The target was a TssQ family T6SS-associated lipoprotein from Oxalobacteraceae.

Target sequence: MLLAGCEVIERVKTDIQKAIANHPLNSSSSRSPAQTALKEGVDLYEKGDFNGAIKHLSNSPEIWSPERNIPVQTKALKYMAFSYCVTSRQALCKQQFEKALRLDPDFDLEPGEKGHPLWGRIFESAKRSK

Starting nanobody (VHH), numbered sequentially like the target: QVQLVESGGGLVQAGGSLKVSCAASGRTFSFLAMAWFRQAPGKEREFVSGIFINGSTEYADSVKGRFTISRDNTKNTVSLQMDSLKPEDTAVYYCAARNRPSYRLSSPSDYKYWGQGTQVTVSS

All structures and binding effects here are model predictions, and experiments might show something different.

## Variant 1: R100→G

With R100→G, the binder was expected to bind far less tightly than its parent, the starting design. R100, in CDR3, had only grazed the target's Y45 and E46, yet the variant had no reliable pose. Such light contacts do not explain the loss, though glycine may have loosened the loop. The parent was kept.

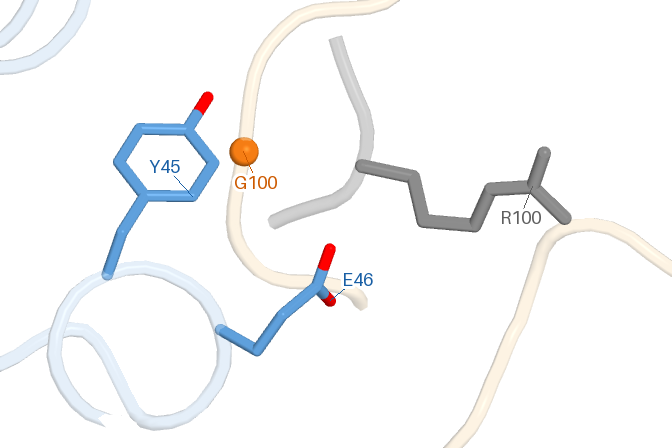
R100→G on the parent's pose near target Y45 and E46, with the old side chain gray, the new one orange and target residues blue. Dashes in these pictures mark polar contacts in a single prediction; the text goes by what most predictions agree on, which may be fewer bonds.

## Variant 2: I53→L

The I53→L variant's predicted affinity decreased. In CDR2, I53 had packed against two hydrophobic target residues, V86 and L118, whereas leucine reached only V86. The two side chains are the same size but branch at different carbons, so isoleucine's shape probably fitted this patch better. I53 stayed.

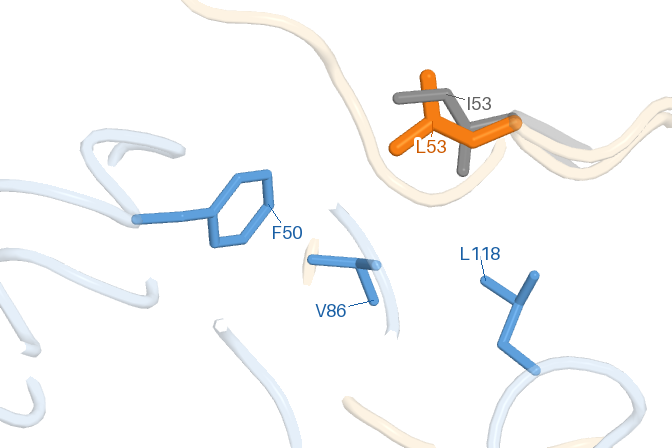
I53→L beside target F50, V86 and L118.

## Variant 3: Y103→F

Evaluated next, Y103→F was predicted to bind much more weakly than the parent. Like tyrosine, phenylalanine at this CDR3 position made a backbone-to-backbone hydrogen bond with the target's G112 and lay against G112 and H116, but the binder's pose shifted. The hydroxyl therefore seemed to matter, although the contacts do not show why. Y103 was retained.

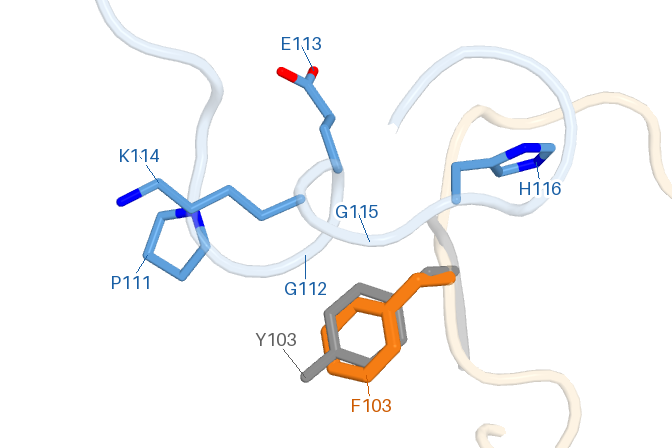
Y103→F near target P111 through H116, with the parent laid onto the variant's pose.

## Variant 4: S30→I, F52→Q, S56→N, Y103→F

Predicted binding with S30→I, F52→Q, S56→N and Y103→F worsened sharply, and no dependable pose emerged. In the parent, S30 of CDR1 brushed the target's G48 and F50. In CDR2, F52 rested on the target's H116 and P117, and S56 on P117. Glutamine removed an aromatic face suited to those rings, but Y103→F had been damaging alone and might account for the result. All four were discarded.

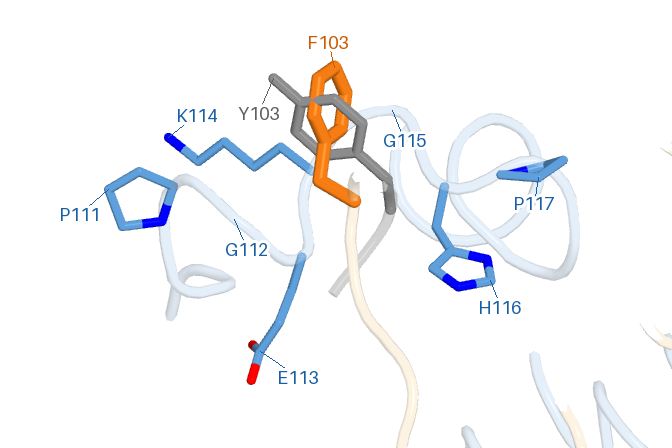
Y103→F on the parent's pose, beside target P111 through P117.

## Variant 5: F29→M, S30→Y, S102→T, Y113→D

Relative to the parent, F29→M, S30→Y, S102→T and Y113→D seemed in the model to strongly disfavor complex formation. F29, in CDR1, had covered the target's G48 and D49. The other three had made only glancing contacts: S30 with target G48 and F50, S102 with G112 and H116, and Y113 with E46 and K47. The variant could not be placed reliably, and no single substitution could be blamed. The parent stood.

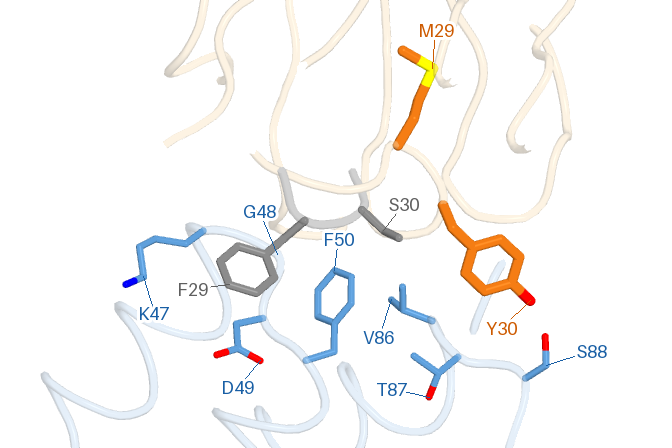
S30→Y and F29→M on the parent's pose, near target K47 through F50 and V86 through S88.

## Variant 6: F29→I

Under F29→I, computed binding was much worse, with no settled pose. The target's G48 has no side chain, leaving backbone exposed for a flat ring to lie against. Isoleucine is also hydrophobic, but it probably could not cover G48 and D49 as phenylalanine had. F29 was kept.

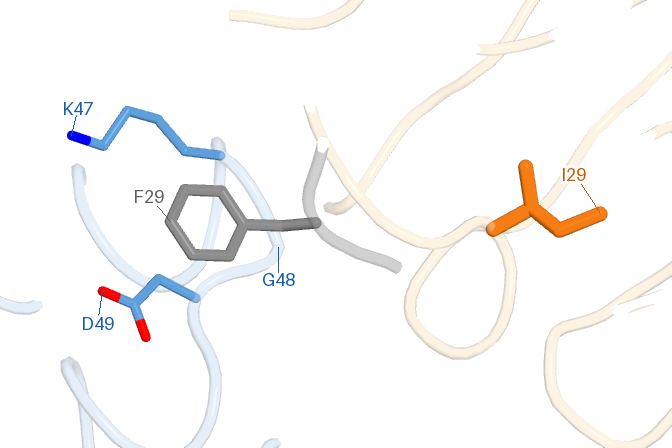
F29→I on the parent's pose, beside target K47, G48 and D49.

## Variant 7: F29→I, S30→T, R100→Y, Y103→E

With F29→I, S30→T, R100→Y and Y103→E, the binder was expected to bind far less tightly, and its placement was uncertain. F29→I had already been costly alone. Y103→E also swapped the ring lying on the target's G112 and H116 for a negative charge close to the target's E113, plausibly a poor match. The effects at the two lightly contacting positions, 30 and 100, could not be separated. None was adopted.

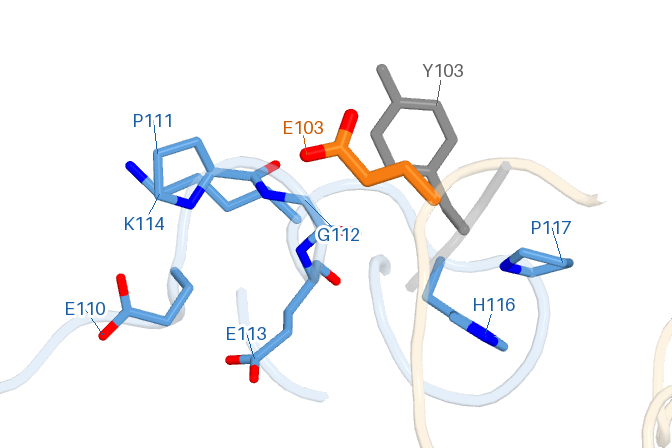
Y103→E on the parent's pose, with nearby target residues including G112, E113 and H116.

## Variant 8: N54→W

The N54→W variant's predicted affinity fell steeply, and the model found no convincing complex. N54, in CDR2, had packed against the target's L118. A leucine neighbor might seem to invite a hydrophobic partner, but tryptophan may have been too bulky, or the loop may have depended on a backbone shape that asparagine readily adopts. N54 remained.

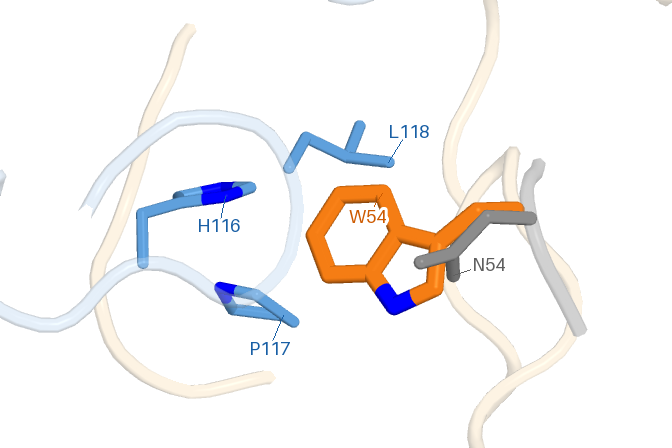
N54→W on the parent's pose, near target H116, P117 and L118.

## Variant 9: S30→D, F52→V, S56→G, S102→G

The combination of S30→D, F52→V, S56→G and S102→G was predicted to bind much more weakly than the parent and gave no trustworthy pose. F52→V and S56→G trimmed both side chains that met the target's P117. The two glycines may also have loosened their loops, and S30→D added a negative charge near the target's D49. Any of these could have contributed, and the set was dropped.

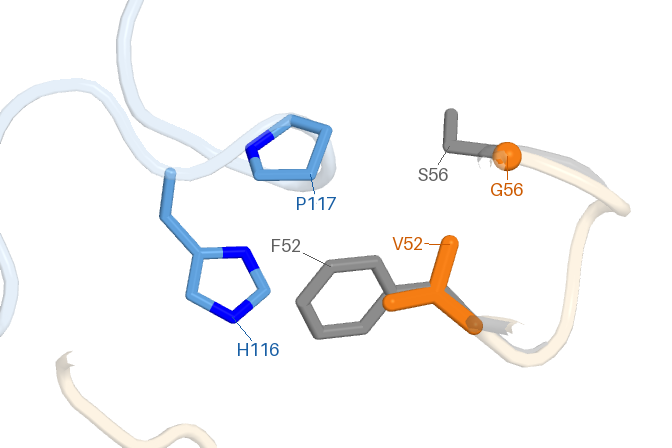
F52→V and S56→G on the parent's pose, beside target H116 and P117.

## Variant 10: S102→T

Predicted binding with S102→T improved. Serine at this CDR3 position had only skimmed the target's G112 and H116. Threonine packed against G112, and its backbone formed a hydrogen bond to H116. The extra methyl group probably filled a small gap and steadied the loop. This also suggested that variant 5 had suffered from its other substitutions. The S102→T variant became the parent.

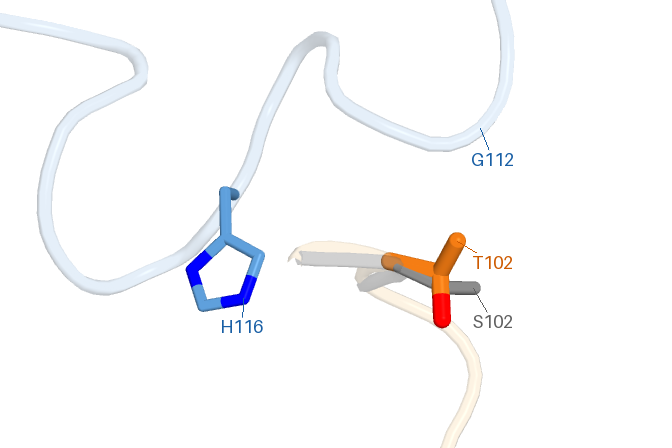
S102→T beside target G112 and H116.

## Variant 11: N54→L

Relative to the new parent, N54→L appeared to strongly disfavor the modelled complex, leaving no reliable pose against the target. Leucine is close to asparagine in size, so bulk alone was unlikely to explain both this result and N54→W. Although position 54 touched the target's L118, it seemed to need asparagine's polarity or backbone preferences. N54 was again retained.

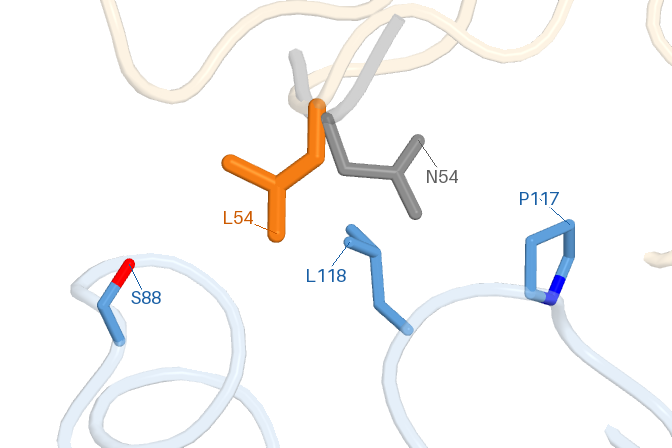
N54→L on the parent's pose, near target S88, P117 and L118.

## Variant 12: I53→V, S56→K, R100→P, T102→S

Under I53→V, S56→K, R100→P and T102→S, computed binding was far worse, and the pose was unresolved. T102→S undid the previous gain, while valine shortened the side chain spanning the target's V86 and L118. Lysine put a long, charged group by the target's P117, and proline may have distorted CDR3 near the target's E46. Their separate effects were unknown, and the parent was unchanged.

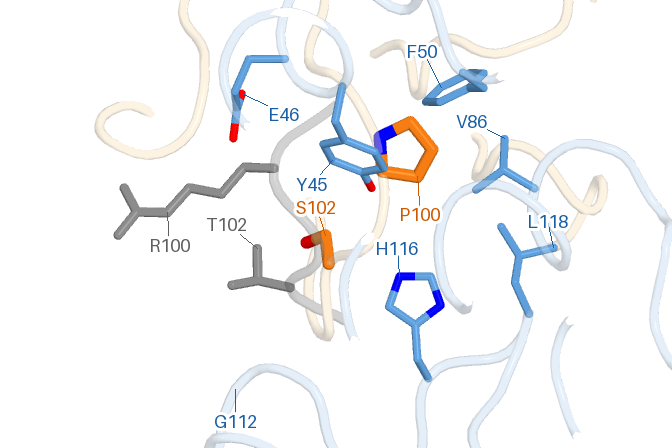
R100→P and T102→S on the parent's pose, with target residues including Y45, E46, G112 and H116.

## Variant 13: F29→P, L32→I, N54→G, R100→G

With F29→P, L32→I, N54→G and R100→G, the binder was expected to bind less tightly. P29 still met the target's G48 but lost D49. In CDR1, L32 had packed against target H116 and L118, whereas I32 lay against Y45, F50 and V86. G54 only grazed the target's L118, and G100 its Y45 and E46. Elsewhere, I53 lost the target's V86 and N99 lost its F50.

The thinner packing may explain the decline. A pose survived even though R100→G alone had left none, so that substitution's effect evidently depended on its surroundings. The variant was not carried forward.

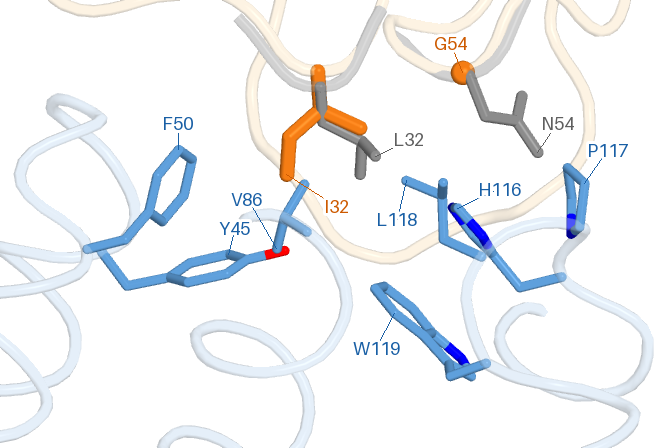
L32→I and N54→G among target Y45, F50, V86 and H116 through W119.

## Variant 14: F29→I, S30→P, Y103→F, Y113→W

The predicted affinity of the F29→I, S30→P, Y103→F and Y113→W variant decreased greatly, with no credible pose. It combined two individually damaging substitutions, one facing the target's G48 and D49 and the other its G112 and H116. Those two could well explain the result, so little was learned about the lightly contacting positions 30 and 113. The parent was kept.

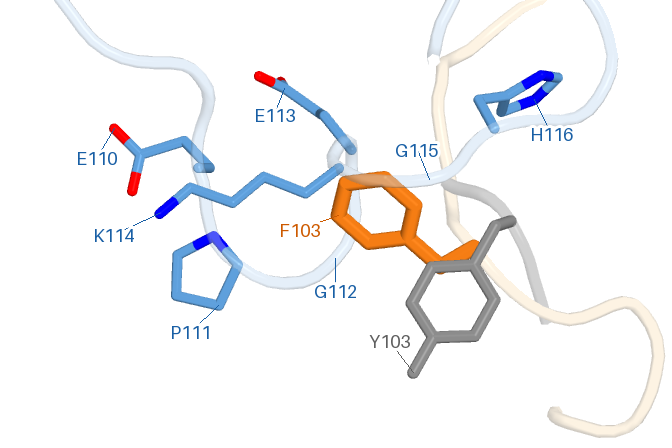
Y103→F on the parent's pose, near target E110 through H116.

## Variant 15: I53→T, S56→V, Y103→V, Y113→G

Evaluated together, I53→T, S56→V, Y103→V and Y113→G were predicted to bind much more weakly than the parent. T53 lost the target's V86 and scarcely reached L118, while V56 still met its P117. V103 kept the backbone hydrogen bond to target G112 and the contact with H116, but no longer packed against G112. G113 made no lasting contact.

Unchanged residues were affected too. F29 left target G48 and D49, and L32 left H116, while F31 gained target F50 and T87, and N99 gained a hydrogen bond to the backbone of Y45. The new contacts apparently did not compensate for the lost packing, and the variant was set aside.

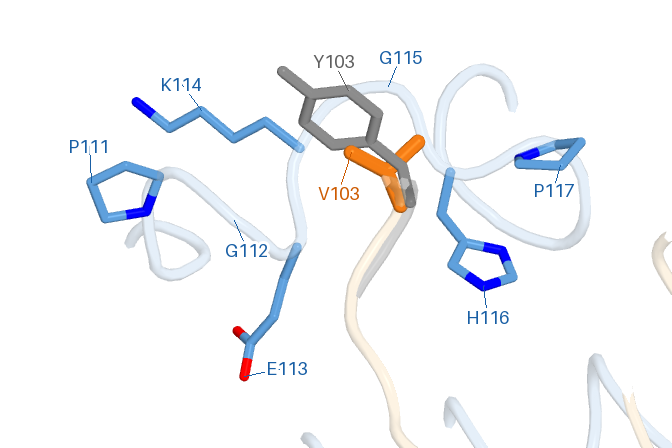
Y103→V beside target P111 through P117.

## Variant 16: I53→R

Predicted binding with I53→R worsened greatly, and no well-defined pose remained. Arginine brought a long, charged side chain to the target's hydrophobic V86 and L118, where burying a charge was probably costly. Together with I53→L, this suggested that both hydrophobicity and shape counted here. I53 stayed.

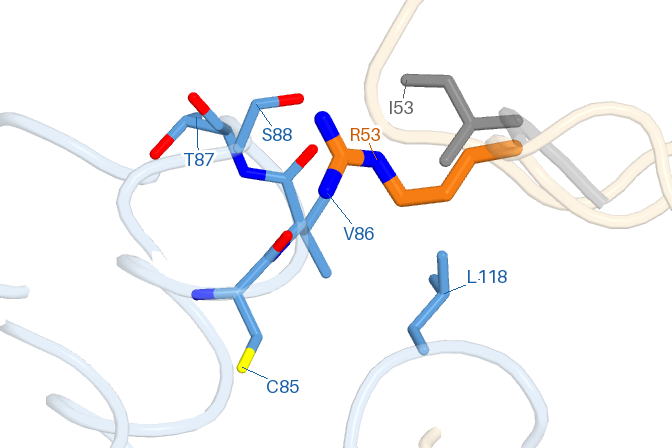
I53→R on the parent's pose, near target C85 through S88 and L118.

## Variant 17: R27→K, L32→E, R100→K, P101→S

Relative to the parent, R27→K, L32→E, R100→K and P101→S seemed in the model to favor complex formation. Position 27, in CDR1, made no persistent contact before or after. E32 gave up leucine's contact with the target's L118, but packed against V86 and H116 and hydrogen-bonded to H116.

In CDR3, R100 had only brushed the target's E46, whereas K100 formed a salt bridge with it and took over from N99 a backbone hydrogen bond to the target's Y45. S101 lost proline's contact with target Y79, kept F82, E113 and W119, and added a hydrogen bond to E113. Y103 also gained the target's G115. The added polar pairings plausibly drove the gain, though no substitution could be credited alone. All four were kept.

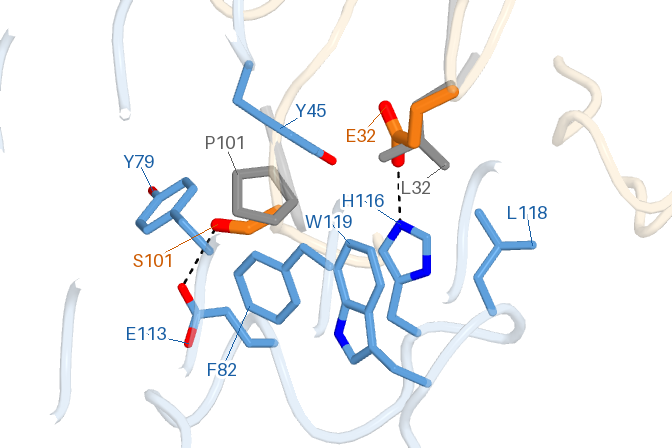
P101→S and L32→E among target Y45, Y79, F82, E113, H116, L118 and W119.

## The resulting design

Variant 17 was the best overall, carrying R27→K, L32→E, R100→K, P101→S and S102→T. It was predicted to bind far better than the starting nanobody, and its interface was modelled with confidence.

Final sequence: QVQLVESGGGLVQAGGSLKVSCAASGKTFSFEAMAWFRQAPGKEREFVSGIFINGSTEYADSVKGRFTISRDNTKNTVSLQMDSLKPEDTAVYYCAARNKSTYRLSSPSDYKYWGQGTQVTVSS

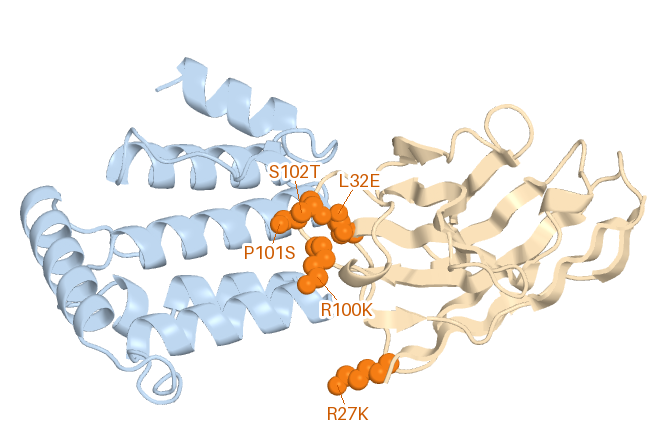
The whole final complex, with the target pale blue, the binder pale orange and side chains that differ from the start as orange spheres.

## What the target wants from a binder

The predictions favored three closely fitting binder side chains: a flat aromatic F29 over the target's G48 and D49, a β-branched hydrophobic I53 across its V86 and L118, and Y103, hydroxyl included, along its G112 to H116 stretch. N54 was preferred to hydrophobic replacements beside the target's L118. F52 and S56 stayed against the target's P117, although neither was varied alone.

Around that packing, the predictions favored polar side chains with specific partners. As a group, E32 bonded to the target's H116, K100 to its E46 and S101 to its E113, while N99 held the backbone of its E46. Threonine at binder position 102 was the only substitution shown to help by itself, although its contacts were no longer prominent in the final complex.

The predictions argued against a charge at position 53, hydrophobic bulk at 54, removing the ring at 29 and glycine alone at 100. They also warned against assuming that a similar residue would do, since both I53→L and Y103→F lowered predicted binding.